# Nanobody design against a Hanseniaspora Cx9C domain protein

The target is a Hanseniaspora protein annotated as an IMS import disulfide relay-system CHCH-CHCH-like Cx9C domain-containing protein, and the sequence used may be one domain of it. The site was a mostly helical surface, with both hydrophobic and polar side chains exposed.

Target sequence: MSQQYSNDQDNFLNDLISNEILKNCSKENMALQQCVSINQLYKTGNNGKCVDEHIKYNDCVKNIKSIQGIMNNCKNLLQNYQSCIMTKQQEYFNETDEKEKKQKQLDASKVCFKELNELRECSIKQLK

Starting nanobody: EVQLVESGGGLVQAGGSLRLSCVASGIDFFIARIAWYRQPPGNERDWVATIGLTRMKYADSVKGRFTVSRDNAKNTLYLQMNSLEPEDTATYYCWDEQFGIWGQGTLVTVSS

A model of the two together, with the target as the first chain:
Amino acid sequence: MSQQYSNDQDNFLNDLISNEILKNCSKENMALQQCVSINQLYKTGNNGKCVDEHIKYNDCVKNIKSIQGIMNNCKNLLQNYQSCIMTKQQEYFNETDEKEKKQKQLDASKVCFKELNELRECSIKQLK
Amino acid sequence: EVQLVESGGGLVQAGGSLRLSCVASGIDFFIARIAWYRQPPGNERDWVATIGLTRMKYADSVKGRFTVSRDNAKNTLYLQMNSLEPEDTATYYCWDEQFGIWGQGTLVTVSS
């Protein structure tokens, strides 16, 4: 029950994808992150740097079968969840009570629970 | 070629709205994590919002006024800006958080 107040459940897919990349492409991920950091791309905006590292990273990630499965088999469920979250964010824009605004942000995974669960179940099946 | 291209900036009155677009090419859009940053005149770039696959995060200064969204079919990210204030005046950039790829920016000017 402690997890009902956490946003960790609504980040599950990003975490799942990151874990799969770390399992399958850790060297490519590290090389790219190091290149980005050394070249300070966060501030320079020089998109010509780290091109080889980007290519190797993208090639590795696109060959991860679990990620391919999510992209191919869970796409509509992802769209359903994203649409639900968009609707809840519009309700947030219309809310003037600060406590209600914080509650809606913290409860995003709860208010789209059906869509999140369907997406989670589909995504987990692709891991095996 | 890896590229992010912003558009939709312009001049708007305080209280008005704008929608910015960021079109991505040469990156795997499905797994991309794109952030919106802004650079007010004479200042460094400040984080505005981030959109991933399932999570959307916002800077405190824009919560309730700005919304990020994505259209995977068009490889496009959006920043919907409502209730604009003069302090929102900046060049807005989209940025691939994972790989440090910046767009060229689009200027937003909010007049009082």
């Amino acid at each position: 029950m402690s997890q009902q107040y956490s946003n960790d459940q609504d980040n599950f897919l990003n975490d799942l994808i990151s874990n799969e990349i770390l399992k399958n492409c850790s060297k490519e991920n590290m090389a790219l992150q190091q290149c980005v950091s050394i070249n300070q791309l966060y501030k320079t905006g020089n998109n010509g740097k780290c091109v080889d590292e980007h290519i190797k990273y993208n090639d590795c990630v696109k060959n991860i079968k679990s990620i391919q499965g999510i992209m191919n088999n869970c796409k509509n469920l992802l769209q359903n969840y994203q649409s639900c979250i968009m609707t809840k964010q519009q309700e947030y824009f219309n809310e003037t009570d600060e406590k209600e605004k914080k509650q809606k942000q913290l409860d995003a995974s709860k208010v789209c629970f059906k869509e999140l669960n369907e997406l989670r179940e589909c995504s987990i099946k692709q891991l095996k | 070629e890896v590229q992010l291209v912003e558009s939709g900036g312009g001049l708007v009155q305080a209280g008005g709205s704008l929608r910015l677009s960021c079109v991505a090419s040469g990156i795997d859009f499905f797994i991309a994590r794109i952030a919106w940053y802004r650079q007010p005149p004479g200042n460094e770039r400040d984080w505005v919002a981030t959109i991933g696959l399932t999570r959307m995060k916002y800077a405190d200064s824009v919560k309730g006024r700005f919304t990020v969204s994505r259209d995977n079919a068009k490889n496009t990210l959006y920043l919907q800006m409502n209730s604009l204030e003069p302090e929102d005046t900046a060049t807005y950039y989209c940025w691939d958080e994972q790989f440090g790829i910046w767009g060229q920016g689009t200027l937003v000017t909010v007049s009082s």

Nothing was tested in the laboratory, so all structures and effects on binding are model predictions. Numbering is sequential along each chain and follows no antibody scheme.

At the start, CDR1 lay near target I17 and M71, CDR2 spanned target D10 to N14 and Y81 to Q89, and CDR3 met the surface around target L32, Y42, H54 and Y57. Every mutation was in the binder, and each variant was built on and compared with the running best.

## The CDR3 face and its surroundings

F99Y added a hydroxyl to a CDR3 ring that rested against target L32, H54 and Y57. The predicted effect was neutral, and the mutation was not kept. Tyrosine hydrogen-bonded to target N58 and, through its backbone, to H54, but left L32 and Y57, so gains and losses may have cancelled.

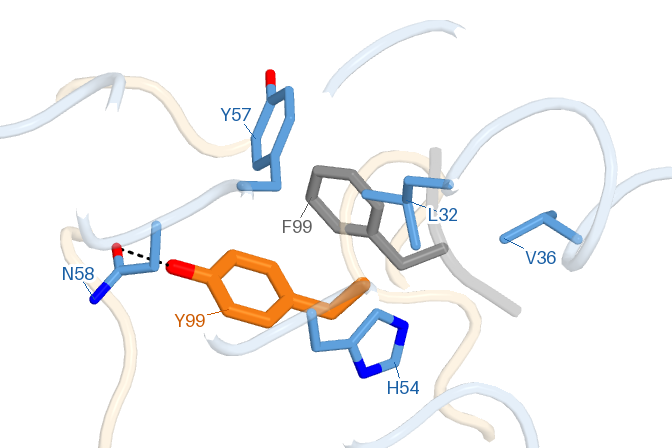
F99Y beside target L32, H54, Y57 and N58, with the old side chain gray, the new one orange and target residues blue. Here and below, any dashes link polar atoms that lie close in one sampled model; some don't hold up in repeat predictions, and the text doesn't count them.

E97R+F99S+G100D replaced the same ring and two neighbors that only grazed the target, E97 at Y42 and G100 at L41 and N47. The predicted effect was negative. The model could not place this variant with confidence, leaving no contacts to interpret. Removing a ring and adding an acid beside a partly hydrophobic surface were plausible causes.

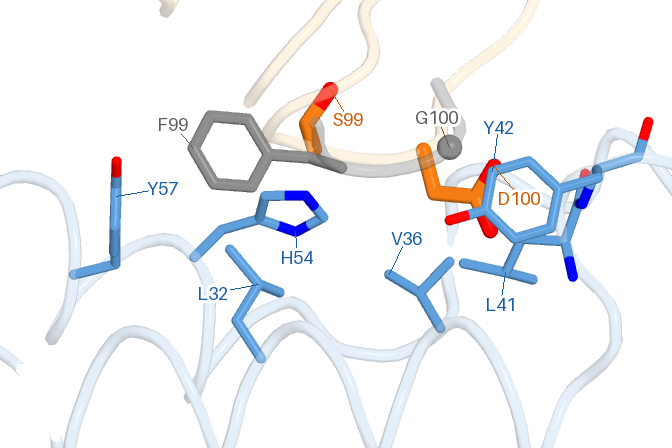
F99S and G100D overlaid on the earlier pose, near target L32, V36, Y42, H54 and Y57.

G100L gave that lightly touching glycine a branched side chain. Its predicted effect was positive, and it became the running best. The pose shifted, with leucine settling against target L32, Q33 and V36 and its backbone hydrogen-bonding to H54. Framework Y37 also reached target Y42. Leucine probably covered surface that glycine had left bare.

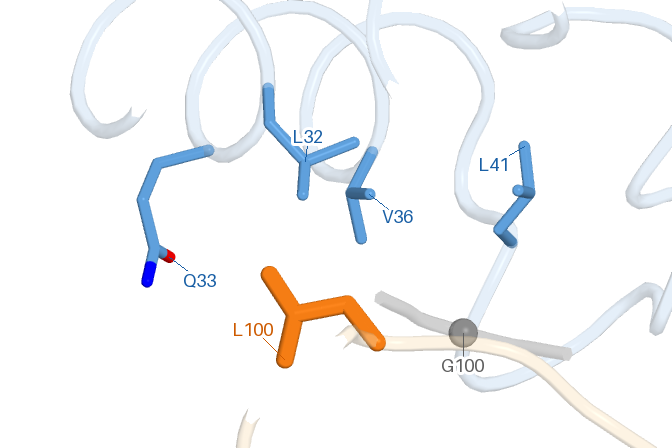
G100L with target L32, Q33, V36 and L41.

Y58F removed the hydroxyl from a CDR2 tyrosine that, in the shifted pose, leaned on target F93. The predicted effect was negligible, so tyrosine stayed. Phenylalanine made no lasting contact with the target, suggesting that this peripheral ring contributed little.

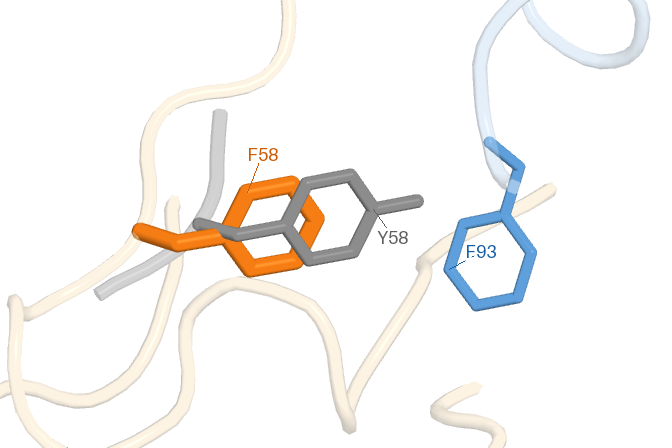
Y58F near target F93.

D28S+F99Y+I101L combined a CDR1 mutation with two in CDR3. On the target, D28 had touched M71, I101 had met N47 and H54, and F99 had lain along Y57, N58 and V61 with a backbone bond to H54. The predicted effect was again neutral, and none was retained. Serine lost M71, tyrosine lost V61 and leucine kept only H54, so these edge contacts appeared expendable.

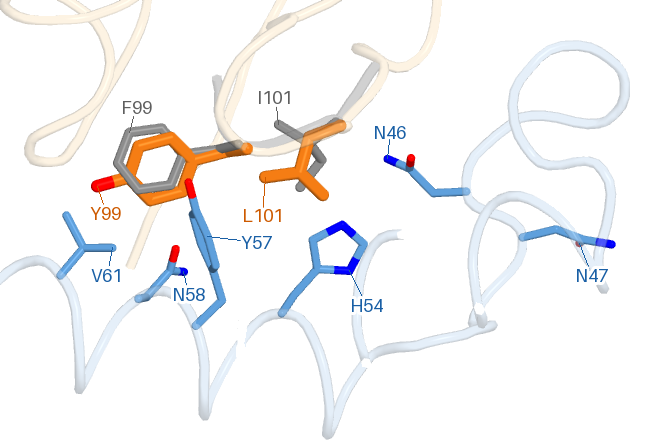
F99Y and I101L among target N47, H54, Y57, N58 and V61.

## CDR2 and the loops beside it

F30M+R55S+F99H altered all three loops. F30 had covered target M71, K75, L78 and Q79, R55 had rested on target Q9 and D10, and F99 sat as before. Together their predicted effect was positive, and all three entered the running best. In a shifted pose, methionine kept target M71 and L78, serine hydrogen-bonded to N11, and histidine bonded to N58 while retaining Y57. Binder L53 regained a backbone bond to target N14. Smaller side chains may have let the loops seat better, but no single mutation could be credited.

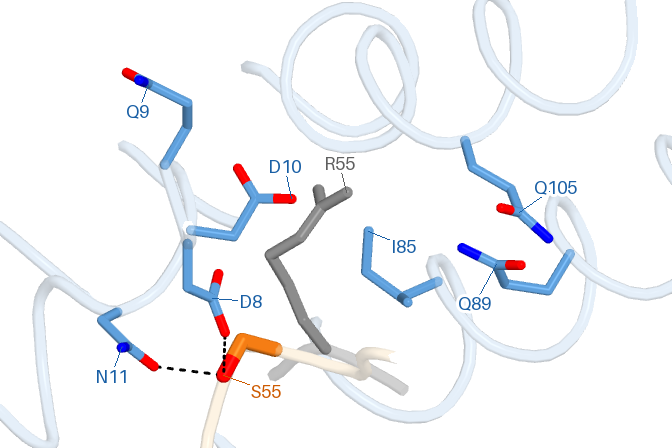
R55S near target Q9, D10 and N11.

T54E+S55Y+W95G came next. T54 had hydrogen-bonded to the backbone of target D10 and nestled against F12, L13 and Y81, S55 had bonded to target N11, and W95 had rested on target Y42. The predicted effect was strongly negative. Glutamate made many contacts, including a salt bridge to target R120, but the pose moved, tyrosine lacked the N11 bond and glycine left Y42. Partly burying a charge or losing the tryptophan may have outweighed the new contacts.

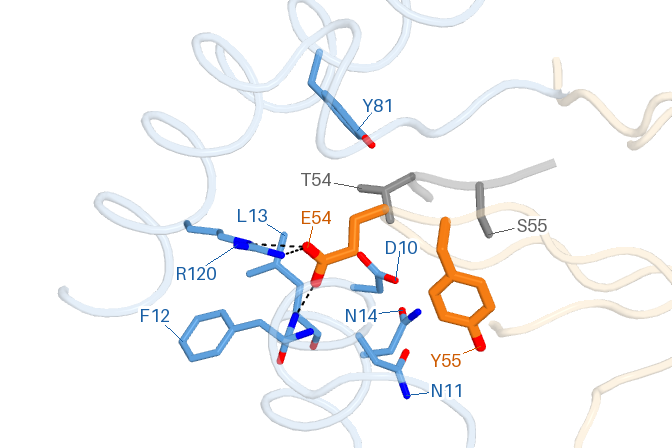
T54E and S55Y with target D10, N11, F12, L13, Y81 and R120.

Q98A shortened a CDR3 glutamine that touched target I21 and hydrogen-bonded to target Y57 through both side chain and backbone. This had a negative predicted effect. Only the backbone bond survived, and new CDR2 contacts near the target's N-terminus did not compensate. As a lone mutation, it gave direct evidence that the side chain at 98 mattered, probably for its reach and polar tip.

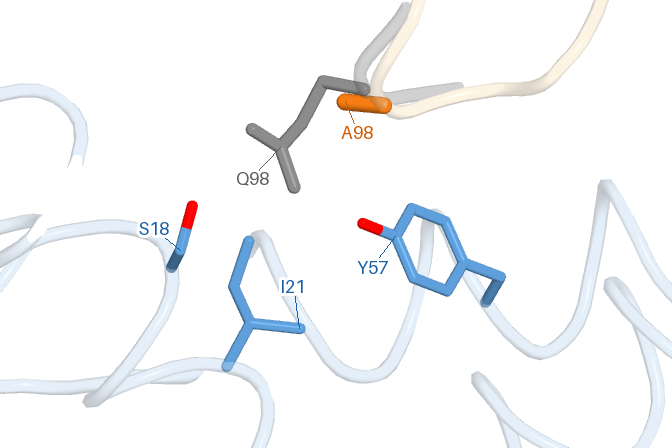
Q98A facing target S18, I21 and Y57.

M30W+I31R+T54V replaced a methionine on target M71 and L78, an isoleucine on target I17 and M71, and the threonine bonded to target D10. The predicted effect was negative by a wide margin. Tryptophan touched more of the hydrophobic surface, but arginine lost M71 and valine lost the D10 bond along with F12 and L13. Two further CDR2 hydrogen bonds, to target N11 and N14, disappeared. A charge among hydrophobic residues or crowding by tryptophan could have been responsible.

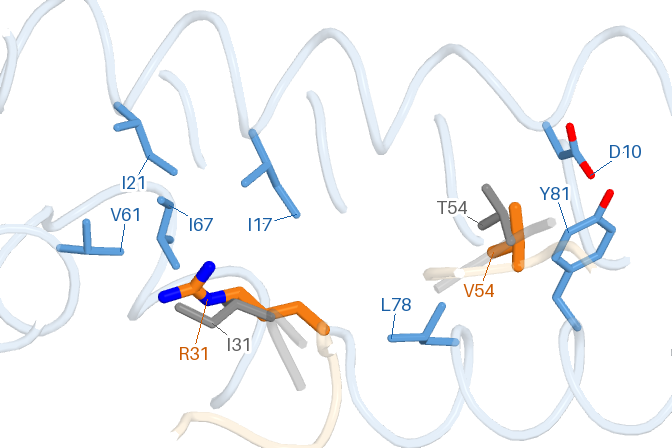
T54V and I31R with target D10, I17, V61, I67 and Y81.

L53Y+L100F+I101L enlarged two leucines and changed an isoleucine that only brushed target H54. L53 had touched target L13, N14 and L78, with backbone bonds to N14 and Q82, while L100 occupied the target's L32, Q33 and V36 patch. The combination's predicted effect was negative. Tyrosine reached target L119 and S123 but lost both backbone bonds, phenylalanine lost the one to H54, and L101 met N46. The rings may have pushed the loop backbones out of position.

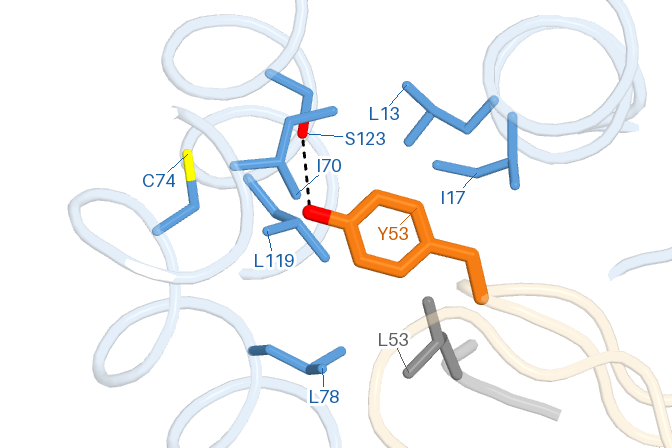
L53Y among target L13, I17, I70, L78, L119 and S123.

I31G+E97R removed the side chain lying on target I17 and M71 and reversed the charge of a residue with no regular target contact. Here too the predicted effect was negative. Glycine scarcely reached M71, arginine found no partner, and CDR3 lost hydrogen bonds to target Y57 and H54. Lost hydrophobic cover was a likely cause, although R97 may have disturbed its own loop.

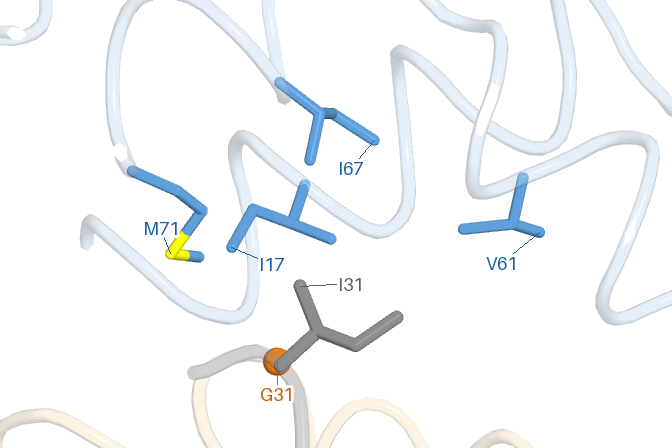
I31G near target I17, V61, I67 and M71.

L53I+T54S+Q98R changed the CDR2 pair that sat around target L13, N14 and Y81, along with the glutamine at target I21 and Y57. The predicted effect was positive, making this the running best. Isoleucine kept target L13 and the backbone bond to Q82, and serine hydrogen-bonded to Y81 and touched I85. Arginine lay along target I17 and bonded to N14, preserving the backbone bond to Y57. Its long stem and polar tip seemed to suit this mixed surface, though its share of the gain was not isolated.

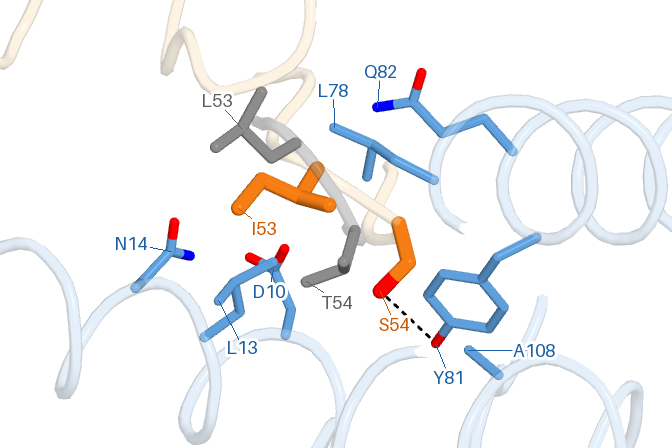
T54S and L53I with target L13, N14, L78, Y81 and Q82.

## Contacts around target Y42, L32 and Y81

Y58H+W95Y+E97S replaced a tyrosine then hydrogen-bonded to target Q89, the tryptophan on target Y42, and a glutamate without a target partner. A negative effect was predicted. Histidine traded Q89 for target F93, and neither CDR3 replacement held a contact. Since Y58F had been tolerated earlier, suspicion fell more on the smaller ring at 95 or an indirect role for E97.

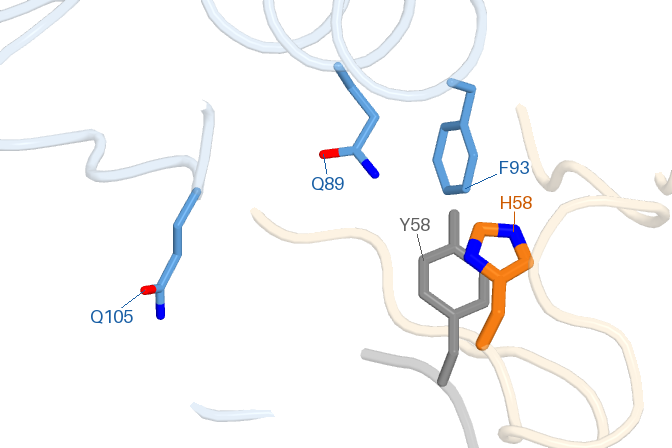
Y58H near target Q89 and F93.

S54T+S55G+L100F changed the serine bonded to target Y81, a neighboring serine now free of the target, and the leucine on target L32, Q33 and V36. The predicted effect came out negative. Threonine lost the Y81 bond, both CDR2 residues made backbone bonds to target D10, and phenylalanine kept all of leucine's partners. The contacts did not clearly explain the decline.

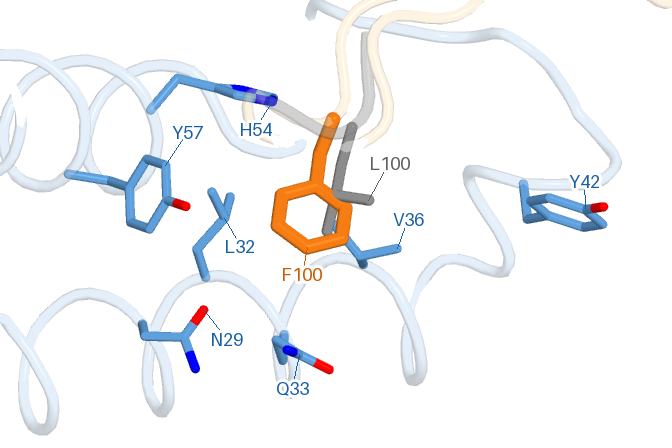
L100F with target L32, Q33, V36 and H54.

S54L+L100Q swapped polarity at the same Y81-bound serine and the same CDR3 leucine. The overall predicted effect was neutral, and the pair was not kept. Leucine spread over target D10, F12, L13 and Y81, while glutamine retained V36 and the backbone bond to H54. Hydrophobic contact at 54 may have substituted for serine's hydrogen bond, which therefore did not look essential.

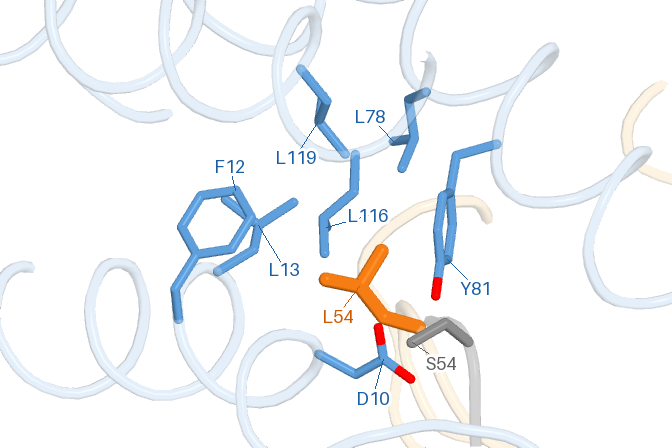
S54L among target D10, F12, L13 and Y81.

L100Q was then made alone, at the leucine covering target L32, Q33 and V36. The predicted effect was essentially nil, and leucine remained. Glutamine reached L32 and V36 and kept the backbone bond to H54. The patch apparently accepted a medium-sized, uncharged side chain even with a polar end.

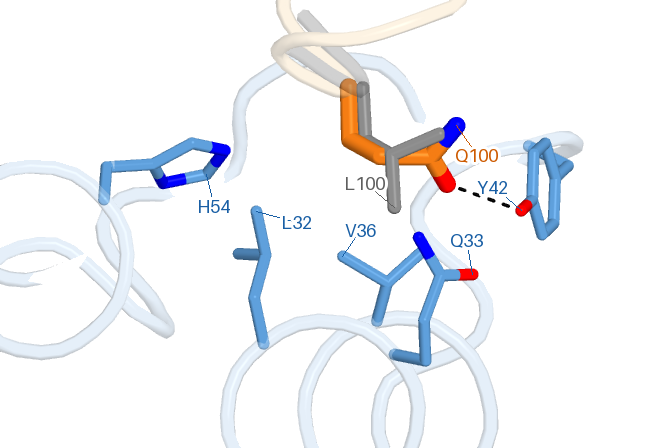
L100Q beside target L32, Q33, V36 and H54.

## The CDR1 edge

D28R+G52A reversed the charge of an aspartate touching target M71 and added a methyl to a CDR2 glycine that had no persistent contact. The pair had a positive predicted effect and was carried forward. Arginine hydrogen-bonded to the backbone of target V61 and K62 and lay against K62, I67 and M71. Alanine only skimmed target N14, but neighboring I53 gained contact with N14 and S54 bonded to target D10. Arginine probably reached carbonyls that aspartate could not satisfy, while alanine may have steadied CDR2. Their contributions were not separated.

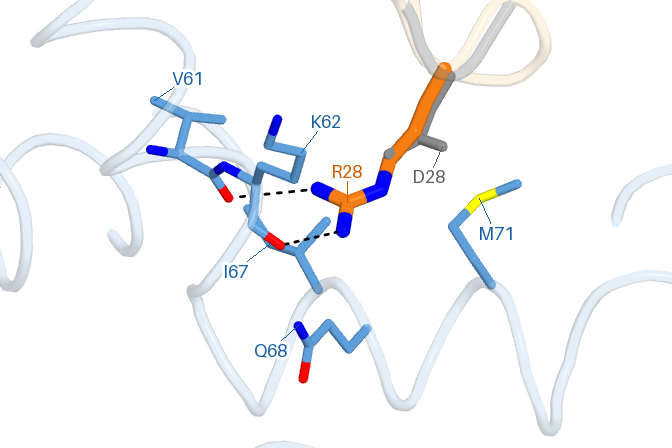
D28R with target V61, K62, I67 and M71.

## What the target favors

The best design overall was this last variant, D28R+F30M+G52A+L53I+T54S+R55S+Q98R+F99H+G100L relative to the start. Its cumulative predicted effect was strongly positive, and its interface was modelled with confidence.

Final nanobody: EVQLVESGGGLVQAGGSLRLSCVASGIRFMIARIAWYRQPPGNERDWVATIAISSMKYADSVKGRFTVSRDNAKNTLYLQMNSLEPEDTATYYCWDERHLIWGQGTLVTVSS

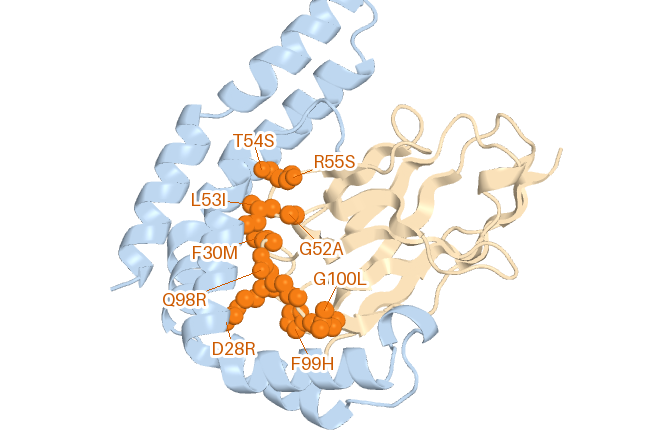
The final complex, with the target pale blue, the binder pale orange and side chains that differ from the start as orange spheres.

In CDR3, the predictions favored a medium-sized, uncharged side chain at 100 against target L32 and V36, and a long polar one at 98 reaching target N14, I17 and S18. These two positions had the clearest support from single mutations. A ring at 99 lay beside target Y57 and N58, backbone bonds anchored the loop to target H54 and Y57, and binder W95 and W102 covered target Y42.

In CDR1, the favored combination placed arginine at 28 toward the backbone of target V61 and K62, with methionine at 30 and isoleucine at 31 over target I17, M71 and L78. In CDR2 it had small residues at 52 and 55, an aliphatic one at 53 on target L13, and serine at 54 near target D10 and Y81, where leucine was also tolerated.

The predictions argued against shortening 98 to alanine. More tentatively, because these mutations came only in groups, they disfavored glycine or arginine at 31, glutamate or valine at 54, large rings at 53 or 100, aspartate at 100, serine at 99, and replacing W95 or E97. Extra side-chain contacts were a poor guide when the loops lost backbone hydrogen bonds to make them.